Designing a minibinder against a DUF7344 domain-containing protein

Our target is a DUF7344 domain-containing protein from the Natrialbaceae.

Target sequence: MSDATGELDTVLELCRVEHRRIVLAILLKDRRALTLNDLTKEIVRHNHRMSITDVPSETVSRIHLSVVHQHVPKLADAKVITYDRERQLVEPTDRLDGLESSLSTIIGLDSDLDILDTG

We begin with a 71-residue minibinder: MSPLEYYKREIERVAEKGYRTGDLRELRRDLKEVLRRAKKDITDEDALGKVFMLIVKAFIAVKRLMAYLAQ

The two are predicted to dock like this:
């Protein structure tokens, strides 16, 4: 019966930013290693509803930089992913799997994130 | 009133209704609608993040209370 308030706070902080919710949602859906480019493409598709080739390159670059320098580091610090810098691969961890119920509930409160609705 | 304060009050109103009815499906639907509206009204990412955090906390609090009372 010991719920860690710190774990809920951590999950809430990870989910506070929409782009990070998108990253978490695709990692939970695919459950496999994804490249930084994969994550960037999913954010672009979600926010712009068009192919990455149709979005201004400056916008794509800005999103990619935020994935590389903000989102992946924060997710790695929380131990929900591992990041292989040389291969630019992001892989979900057992901790992410253990948080799936909480993450799915929280992410599911965002009507624009249909990624987890695989049903 | 600021948009953040407006949506905070809306979340509180929706949560109070959810607490009274115990209808978690309706609560979830109502909170998702609040977020949808907030995304259109709030451009400040920090303020929108606070709205989202309040929505999540409200849902979890009502859900936990309903589960406790059902024991």
């Amino acid at each position: 019966m010991s719920d860690a308030t710190g774990e809920l706070d951590t999950v809430l902080e990870l989910c506070r930013v929409e782009h990070r919710r998108i990253v978490l949602a695709i990692l939970l859906k695919d459950r496999r290693a994804l490249t930084l480019n994969d994550l960037t493409k999913e954010i672009v598709r979600h926010n712009h509803r068009m192919s990455i080739t149709d979005v201004p390159s400056e916008t794509v670059s800005r999103i990619h930089l935020s994935v590389v320098h903000q989102h992946v580091p924060k997710l790695a610090d929380a131990k929900v992913i591992t990041y292989d810098r040389e291969r630019q691969l992001v892989e979900p961890t057992d901790r992410l799997d253990g948080l799936e119920s909480s993450l799915s509930t929280i992410i599911g409160l965002d009507s624009d994130l249909d990624i987890l609705d695989t049903g | 009133m600021s948009p953040l304060e407006y949506y905070k009050r809306e979340i509180e109103r929706v949560a109070e209704k959810g607490y009274r009815t115990g209808d978690l499906r309706e609560l979830r639907r109502d909170l998702k609608e609040v977020l949808r509206r907030a995304k259109k009204d709030i451009t400040d990412e920090d303020a929108l993040g606070k709205v989202f955090m309040l929505i999540v906390k409200a849902f979890i609090a009502v859900k936990r209370l309903m589960a406790y009372l059902a024991q």

The target's site combines hydrophobic helical residues, including Leu12, Ile106 and Leu109, with charged ones: Arg16, Glu18, Arg21 and a loop carrying Asp110, Asp112 and Asp114. The binder faces it with its second and third helices. All structures and binding changes here are a computer model's predictions, not measurements. Every substitution is in the binder, and each trial is made on, and compared with, the running best.

Trial 1. Together, p.Lys32Thr and p.Phe52Pro are predicted to be strongly deleterious. No reliable binding pose emerges. The original lysine rests on target Leu109 and Ser111, and the phenylalanine on target Cys15, Arg21, Ile106 and Leu109. Proline probably sacrifices that packing and disturbs helix 3, though we cannot separate the two substitutions.

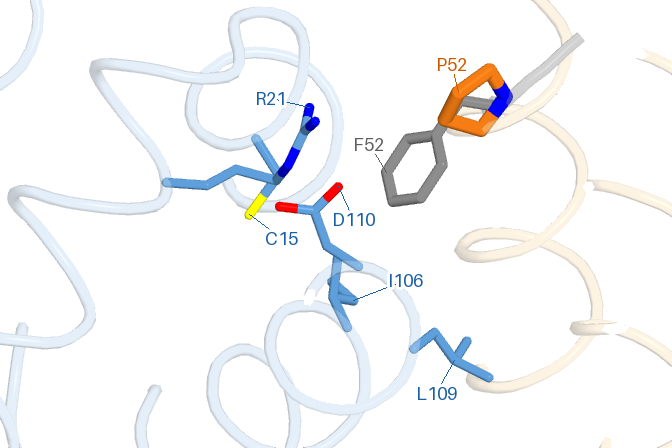
Here is p.Phe52Pro near target Cys15, Arg21, Ile106 and Leu109, with the old side chain gray, the new one orange and target residues blue. Here and below, any dashes link polar atoms that lie close in one sampled model; some don't hold up in repeat predictions, and the text doesn't count them.

Trial 2. With p.Glu45Met and p.Val56Ile, predicted affinity decreases sharply. The model cannot place this binder with confidence. Both positions are in helix 3, where the glutamate only grazes target Val17 and the valine meets target Leu12, Ile106 and Leu109. These contacts do not explain so large a loss.

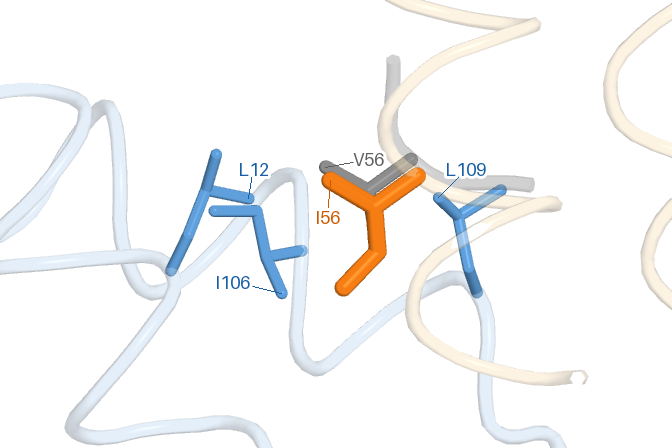
The substitution p.Val56Ile is shown beside target Leu12, Ile106 and Leu109.

Trial 3. Next come p.Phe52Asp and p.Phe59Trp, predicted to be strongly deleterious. Again the pose is uncertain. Aspartate would bring a charge into a largely hydrophobic patch, and tryptophan may crowd the spot where binder Phe59 lies against target Thr105 and Leu109.

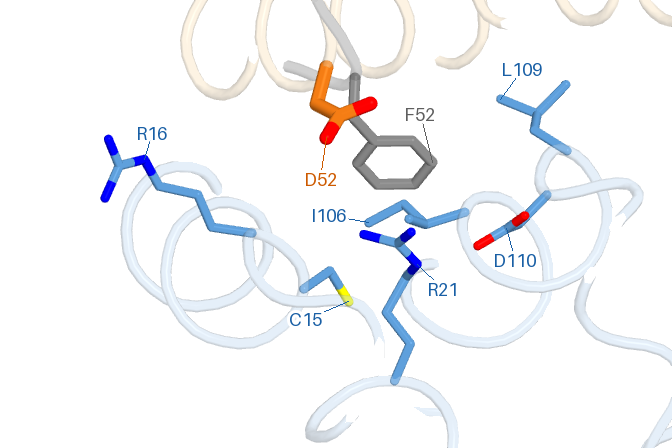
We see p.Phe52Asp among target Cys15, Arg21, Ile106, Leu109 and Asp110.

Trial 4. The pair p.Leu35His and p.Val56Tyr is predicted to be neutral. In helix 2, histidine keeps leucine's contact with target Asp110 and adds hydrogen bonding to target Ser111. Tyrosine extends valine's packing to target Leu8 and Thr105. However, binder Lys39 loses its salt bridge to target Asp110, so gains and losses may cancel. The starting design remains the running best.

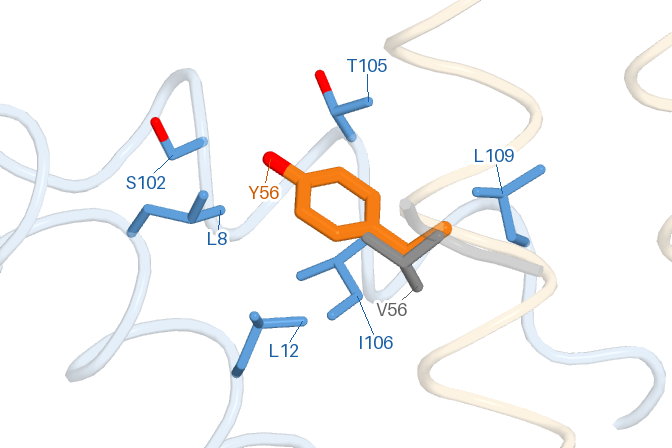
This view shows p.Val56Tyr with target Leu8, Leu12, Thr105, Ile106 and Leu109.

Trial 5. For p.Lys32Leu with p.Gly49Trp, predicted affinity decreases steeply. Leucine keeps target Leu109 but loses Ser111. In helix 3, tryptophan presses against target Leu12 and Arg16, where glycine scarcely reached the arginine. The binder shifts, perhaps to accommodate the ring, and its Lys39 loses the salt bridge to target Glu18.

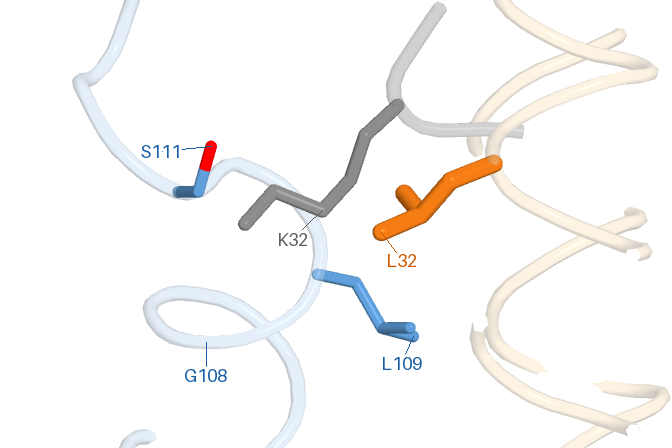
Here p.Lys32Leu appears beside target Gly108, Leu109 and Ser111.

Trial 6. Combining p.Arg36Lys and p.Lys39Arg in helix 2 is predicted to be deleterious. Position 36 only brushes target Ser111 either way. The new arginine keeps lysine's salt bridges to target Glu18, Asp110 and Asp112, stays near the like charge of target Arg21, and adds a hydrogen bond to Ser111. Binder Phe52 trades target Cys15 for Asp110, but the contacts offer no clear explanation.

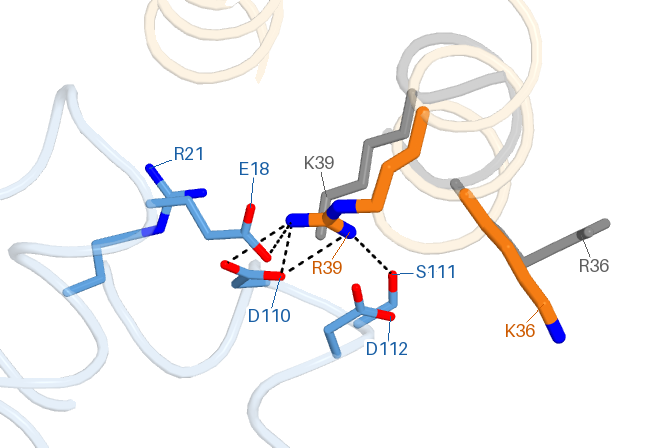
The substitutions p.Lys39Arg and p.Arg36Lys are drawn with target Glu18, Arg21, Asp110, Ser111 and Asp112.

Trial 7. With p.Gly49Asn and p.Ile55Val, predicted affinity increases. Unlike glycine, asparagine reaches target Val17 and hydrogen bonds to the backbone of Glu18. Valine preserves isoleucine's helix 3 contact with target Leu109. Binder Arg28 gains a hydrogen bond to the backbone of target Thr105, and binder Lys39 no longer sits close to target Arg21. These changes may outweigh the lost salt bridge between binder Asp46 and target Arg16. Both substitutions enter the running best.

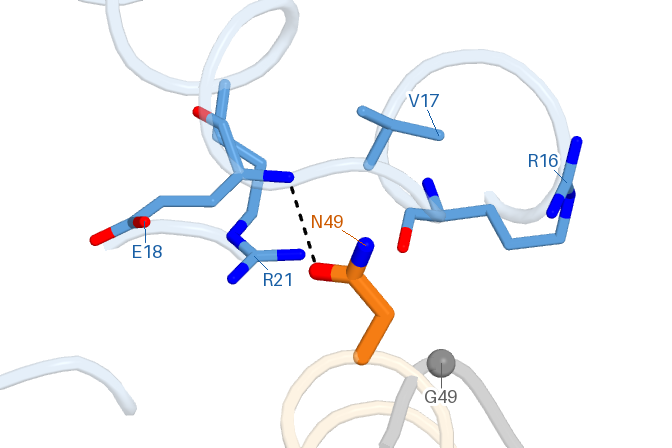
We see p.Gly49Asn alongside target Arg16, Val17, Glu18 and Arg21.

Trial 8. The combination of p.Lys39Val and p.Met53Ile is predicted to be strongly deleterious. No dependable pose is found. Valine cannot form lysine's salt bridges to target Asp110 and Asp112, and branched isoleucine may fit poorly where flexible methionine lies against target Leu12 and Arg16.

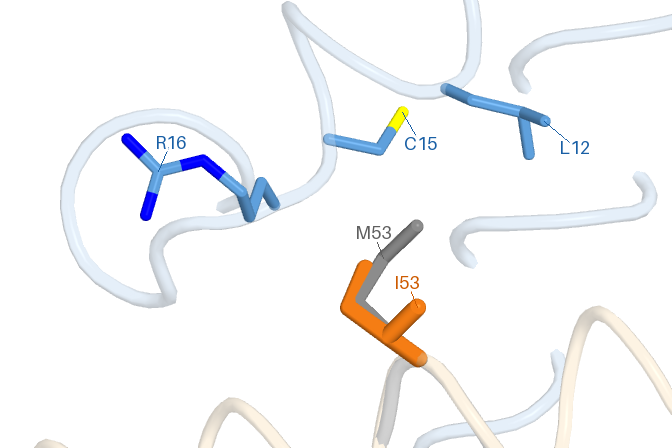
Laid onto the earlier design's pose, p.Met53Ile is shown with target Leu12, Cys15 and Arg16.

Trial 9. Together, p.Leu35Tyr and p.Val56Ala are predicted to be beneficial. Tyrosine retains the packing on target Asp110 and adds a hydrogen bond to Arg21, which leucine cannot make. Alanine largely gives up valine's contacts with target Ile106 and Leu109, yet binder Lys57 gains target Leu12 and binder Phe59 regains target Thr105. Perhaps the smaller residue lets helix 3 settle better. Although binder Asn49 loses its hydrogen bond, both substitutions are carried into the running best.

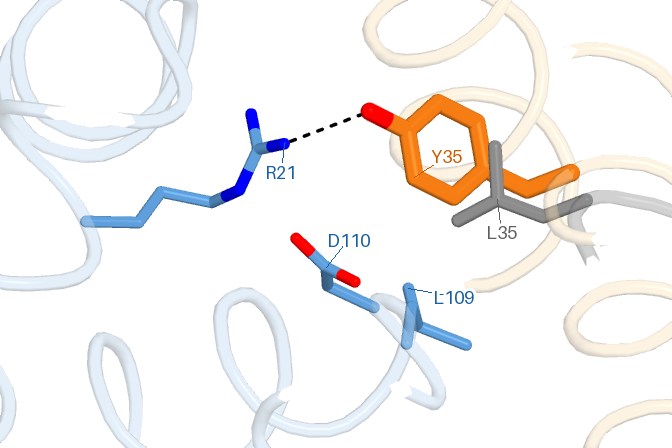
This view shows p.Leu35Tyr near target Arg21, Leu109 and Asp110.

Trial 10. Given p.Asn49Ser and p.Phe52Ile, predicted affinity decreases. Serine hydrogen bonds to the backbone of target Arg16, which asparagine only skims. But isoleucine contacts just that arginine, abandoning phenylalanine's spread across target Cys15, Arg21, Ile106, Leu109 and Asp110. The lost packing probably outweighs the new bond.

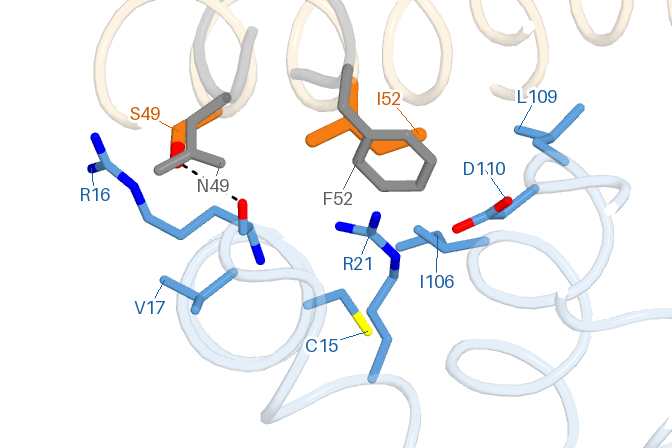
Here are p.Phe52Ile and p.Asn49Ser with target Cys15, Arg16, Arg21, Ile106 and Leu109.

Trial 11. The pair p.Arg28Gln and p.Phe59Met is predicted to be deleterious. Arginine in helix 2 hydrogen bonds to the backbone of target Thr105 and leans on Leu109, whereas the shorter glutamine makes no lasting contact. Methionine keeps target Leu109 but loses Thr105. Both changes appear to loosen the hold on this target helix.

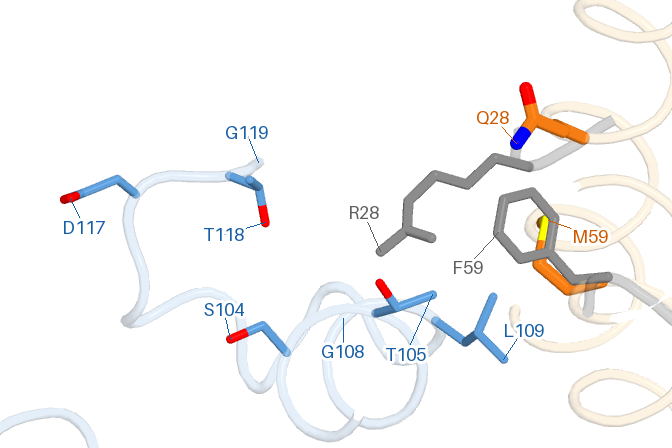
The substitutions p.Arg28Gln and p.Phe59Met appear near target Ser104, Thr105, Gly108 and Leu109.

Trial 12. With p.Tyr35Lys and p.Phe59Leu, we see a large decrease in predicted affinity. Lysine forms a salt bridge to target Asp110, but binder Lys39 loses its own, and tyrosine's hydrogen bond to target Arg21 gives way to a likely repulsion between positive charges. Leucine, like methionine before it, reaches target Leu109 but misses Thr105.

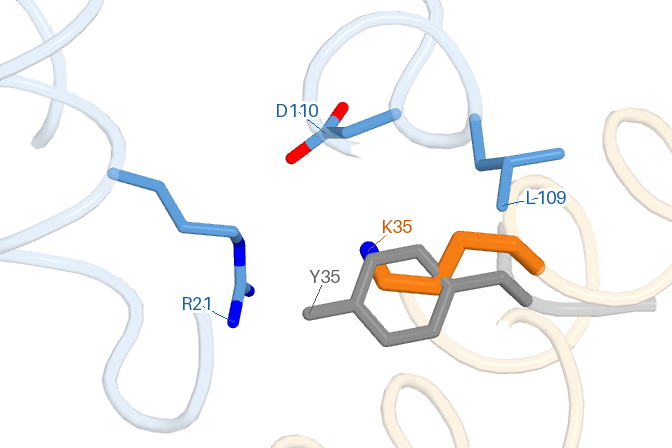
We see p.Tyr35Lys with target Arg21, Leu109 and Asp110.

Trial 13. Pairing p.Arg28Thr with p.Phe52Leu is predicted to be strongly deleterious. Threonine loses arginine's hold on target Thr105 and Leu109, and leucine keeps only target Arg21 from phenylalanine's broad footprint. The binder moves, losing the hydrogen bond from its Tyr35 to target Arg21 and the salt bridge from its Lys39 to target Glu18. The replaced residues may help fix the pose.

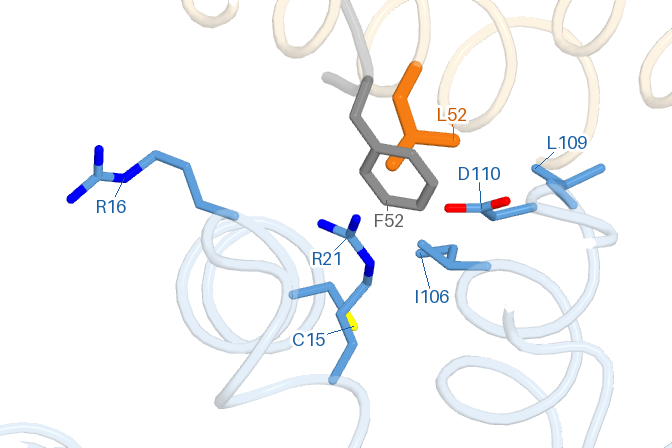
Here p.Phe52Leu is drawn among target Cys15, Arg21, Ile106, Leu109 and Asp110.

Trial 14. For p.Tyr35His and p.Ala56Tyr, predicted affinity decreases sharply. Histidine hydrogen bonds to target Ser111 instead of Arg21. Tyrosine packs against target Leu8, Leu12, Ile106 and Leu109, where alanine hardly makes contact, while binder Lys39 again loses its salt bridge to target Asp110. These residues were neutral in trial 4, but now they displace the pair that helped in trial 9.

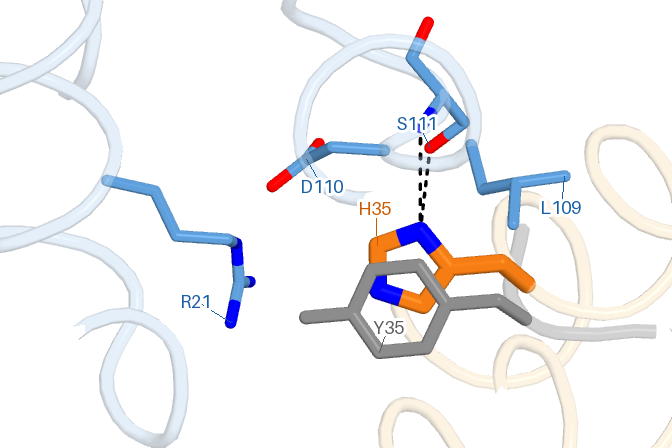
This view shows p.Tyr35His beside target Arg21, Leu109, Asp110 and Ser111.

Trial 15. Introducing p.Asn49Gly and p.Phe52His is predicted to be deleterious. Glycine only grazes target Arg16, and the salt bridge from binder Asp46 to that arginine returns. Histidine keeps target Arg21 and Ile106, hydrogen bonding to the latter's backbone, but loses Cys15, Leu109 and Asp110. A smaller, polar ring seems a poor replacement for phenylalanine.

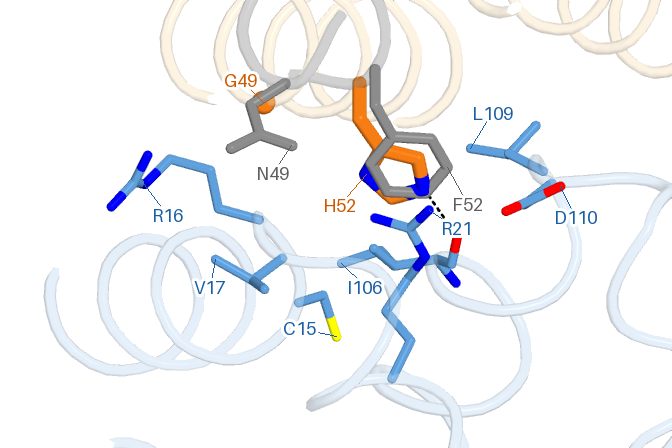
Here are p.Phe52His and p.Asn49Gly with target Cys15, Arg16, Arg21, Ile106 and Leu109.

Trial 16. With p.Lys32Arg and p.Asn49Asp, predicted affinity is essentially unchanged. Arginine preserves lysine's packing and its salt bridge to target Asp114, adding a hydrogen bond to the backbone of Gly108. Aspartate turns a glancing contact with target Arg16 into a salt bridge. Binder Arg28, however, trades target Thr105 and Leu109 for Gly108, possibly offsetting those gains. The running best stands.

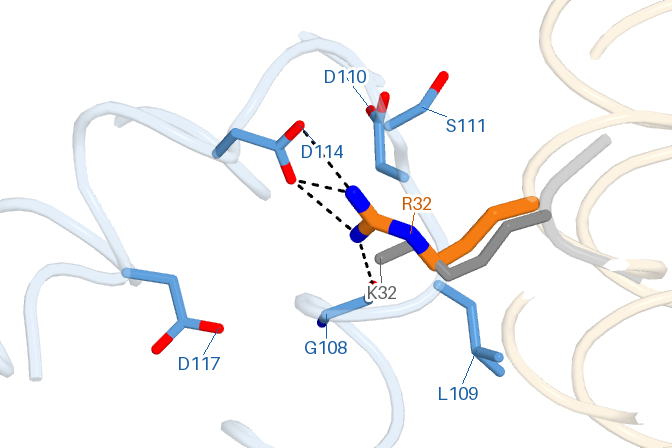
The substitution p.Lys32Arg is shown near target Gly108, Leu109, Ser111 and Asp114.

Trial 17. Together, p.Lys39Leu and p.Met53Ala are predicted to be deleterious. Leucine touches target Asp112 but forfeits the salt bridges to Glu18, Asp110 and Asp112. Alanine loses methionine's packing on target Leu12 and Arg16. Either loss could account for the decline.

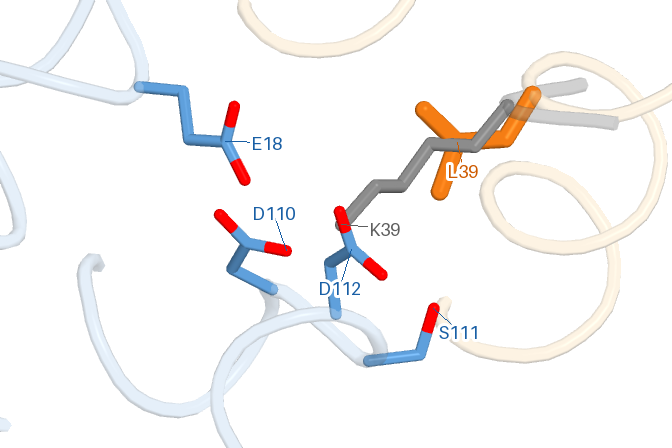
We see p.Lys39Leu with target Glu18, Asp110, Ser111 and Asp112.

The overall best design comes from trial 9 and carries p.Leu35Tyr, p.Gly49Asn, p.Ile55Val and p.Val56Ala. Its interface is confidently modelled, and its predicted affinity is far above that of the starting design.

Final sequence: MSPLEYYKREIERVAEKGYRTGDLRELRRDLKEVYRRAKKDITDEDALNKVFMLVAKAFIAVKRLMAYLAQ

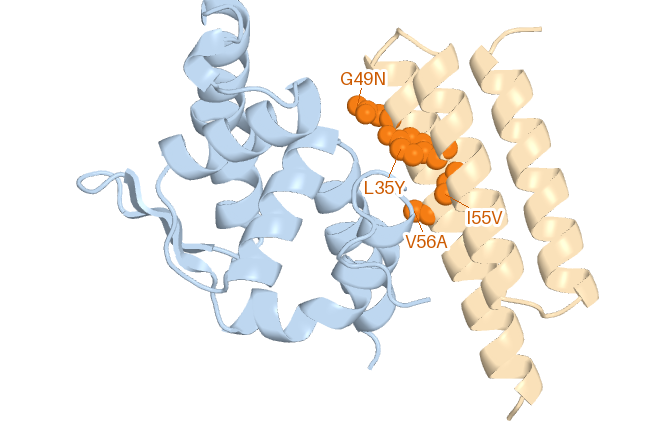
The whole final complex shows the target in pale blue, the binder in pale orange and side chains that differ from the start as orange spheres.

So what does this target want? Since substitutions came in pairs, each preference is an inference. On the binder's helix 2, the predictions favor long, positive side chains: Arg28 reaching the backbone of target Thr105, lysine or arginine at 32 near target Asp114, and Lys39 among target Glu18, Asp110 and Asp112. Binder Tyr35 suits the mixed charges, resting on target Asp110 while hydrogen bonding to Arg21.

On the binder's helix 3, they favor Phe52 across the target's hydrophobic patch, Phe59 against target Thr105 and Leu109, and flexible Met53 against target Leu12 and Arg16. Between these go modest side chains, Val55 and Ala56, with asparagine or perhaps aspartate at 49. The predictions argue against replacing either phenylalanine, shortening binder Arg28, removing the charge at 39, or placing a positive charge at 35 or a bulky ring at 49.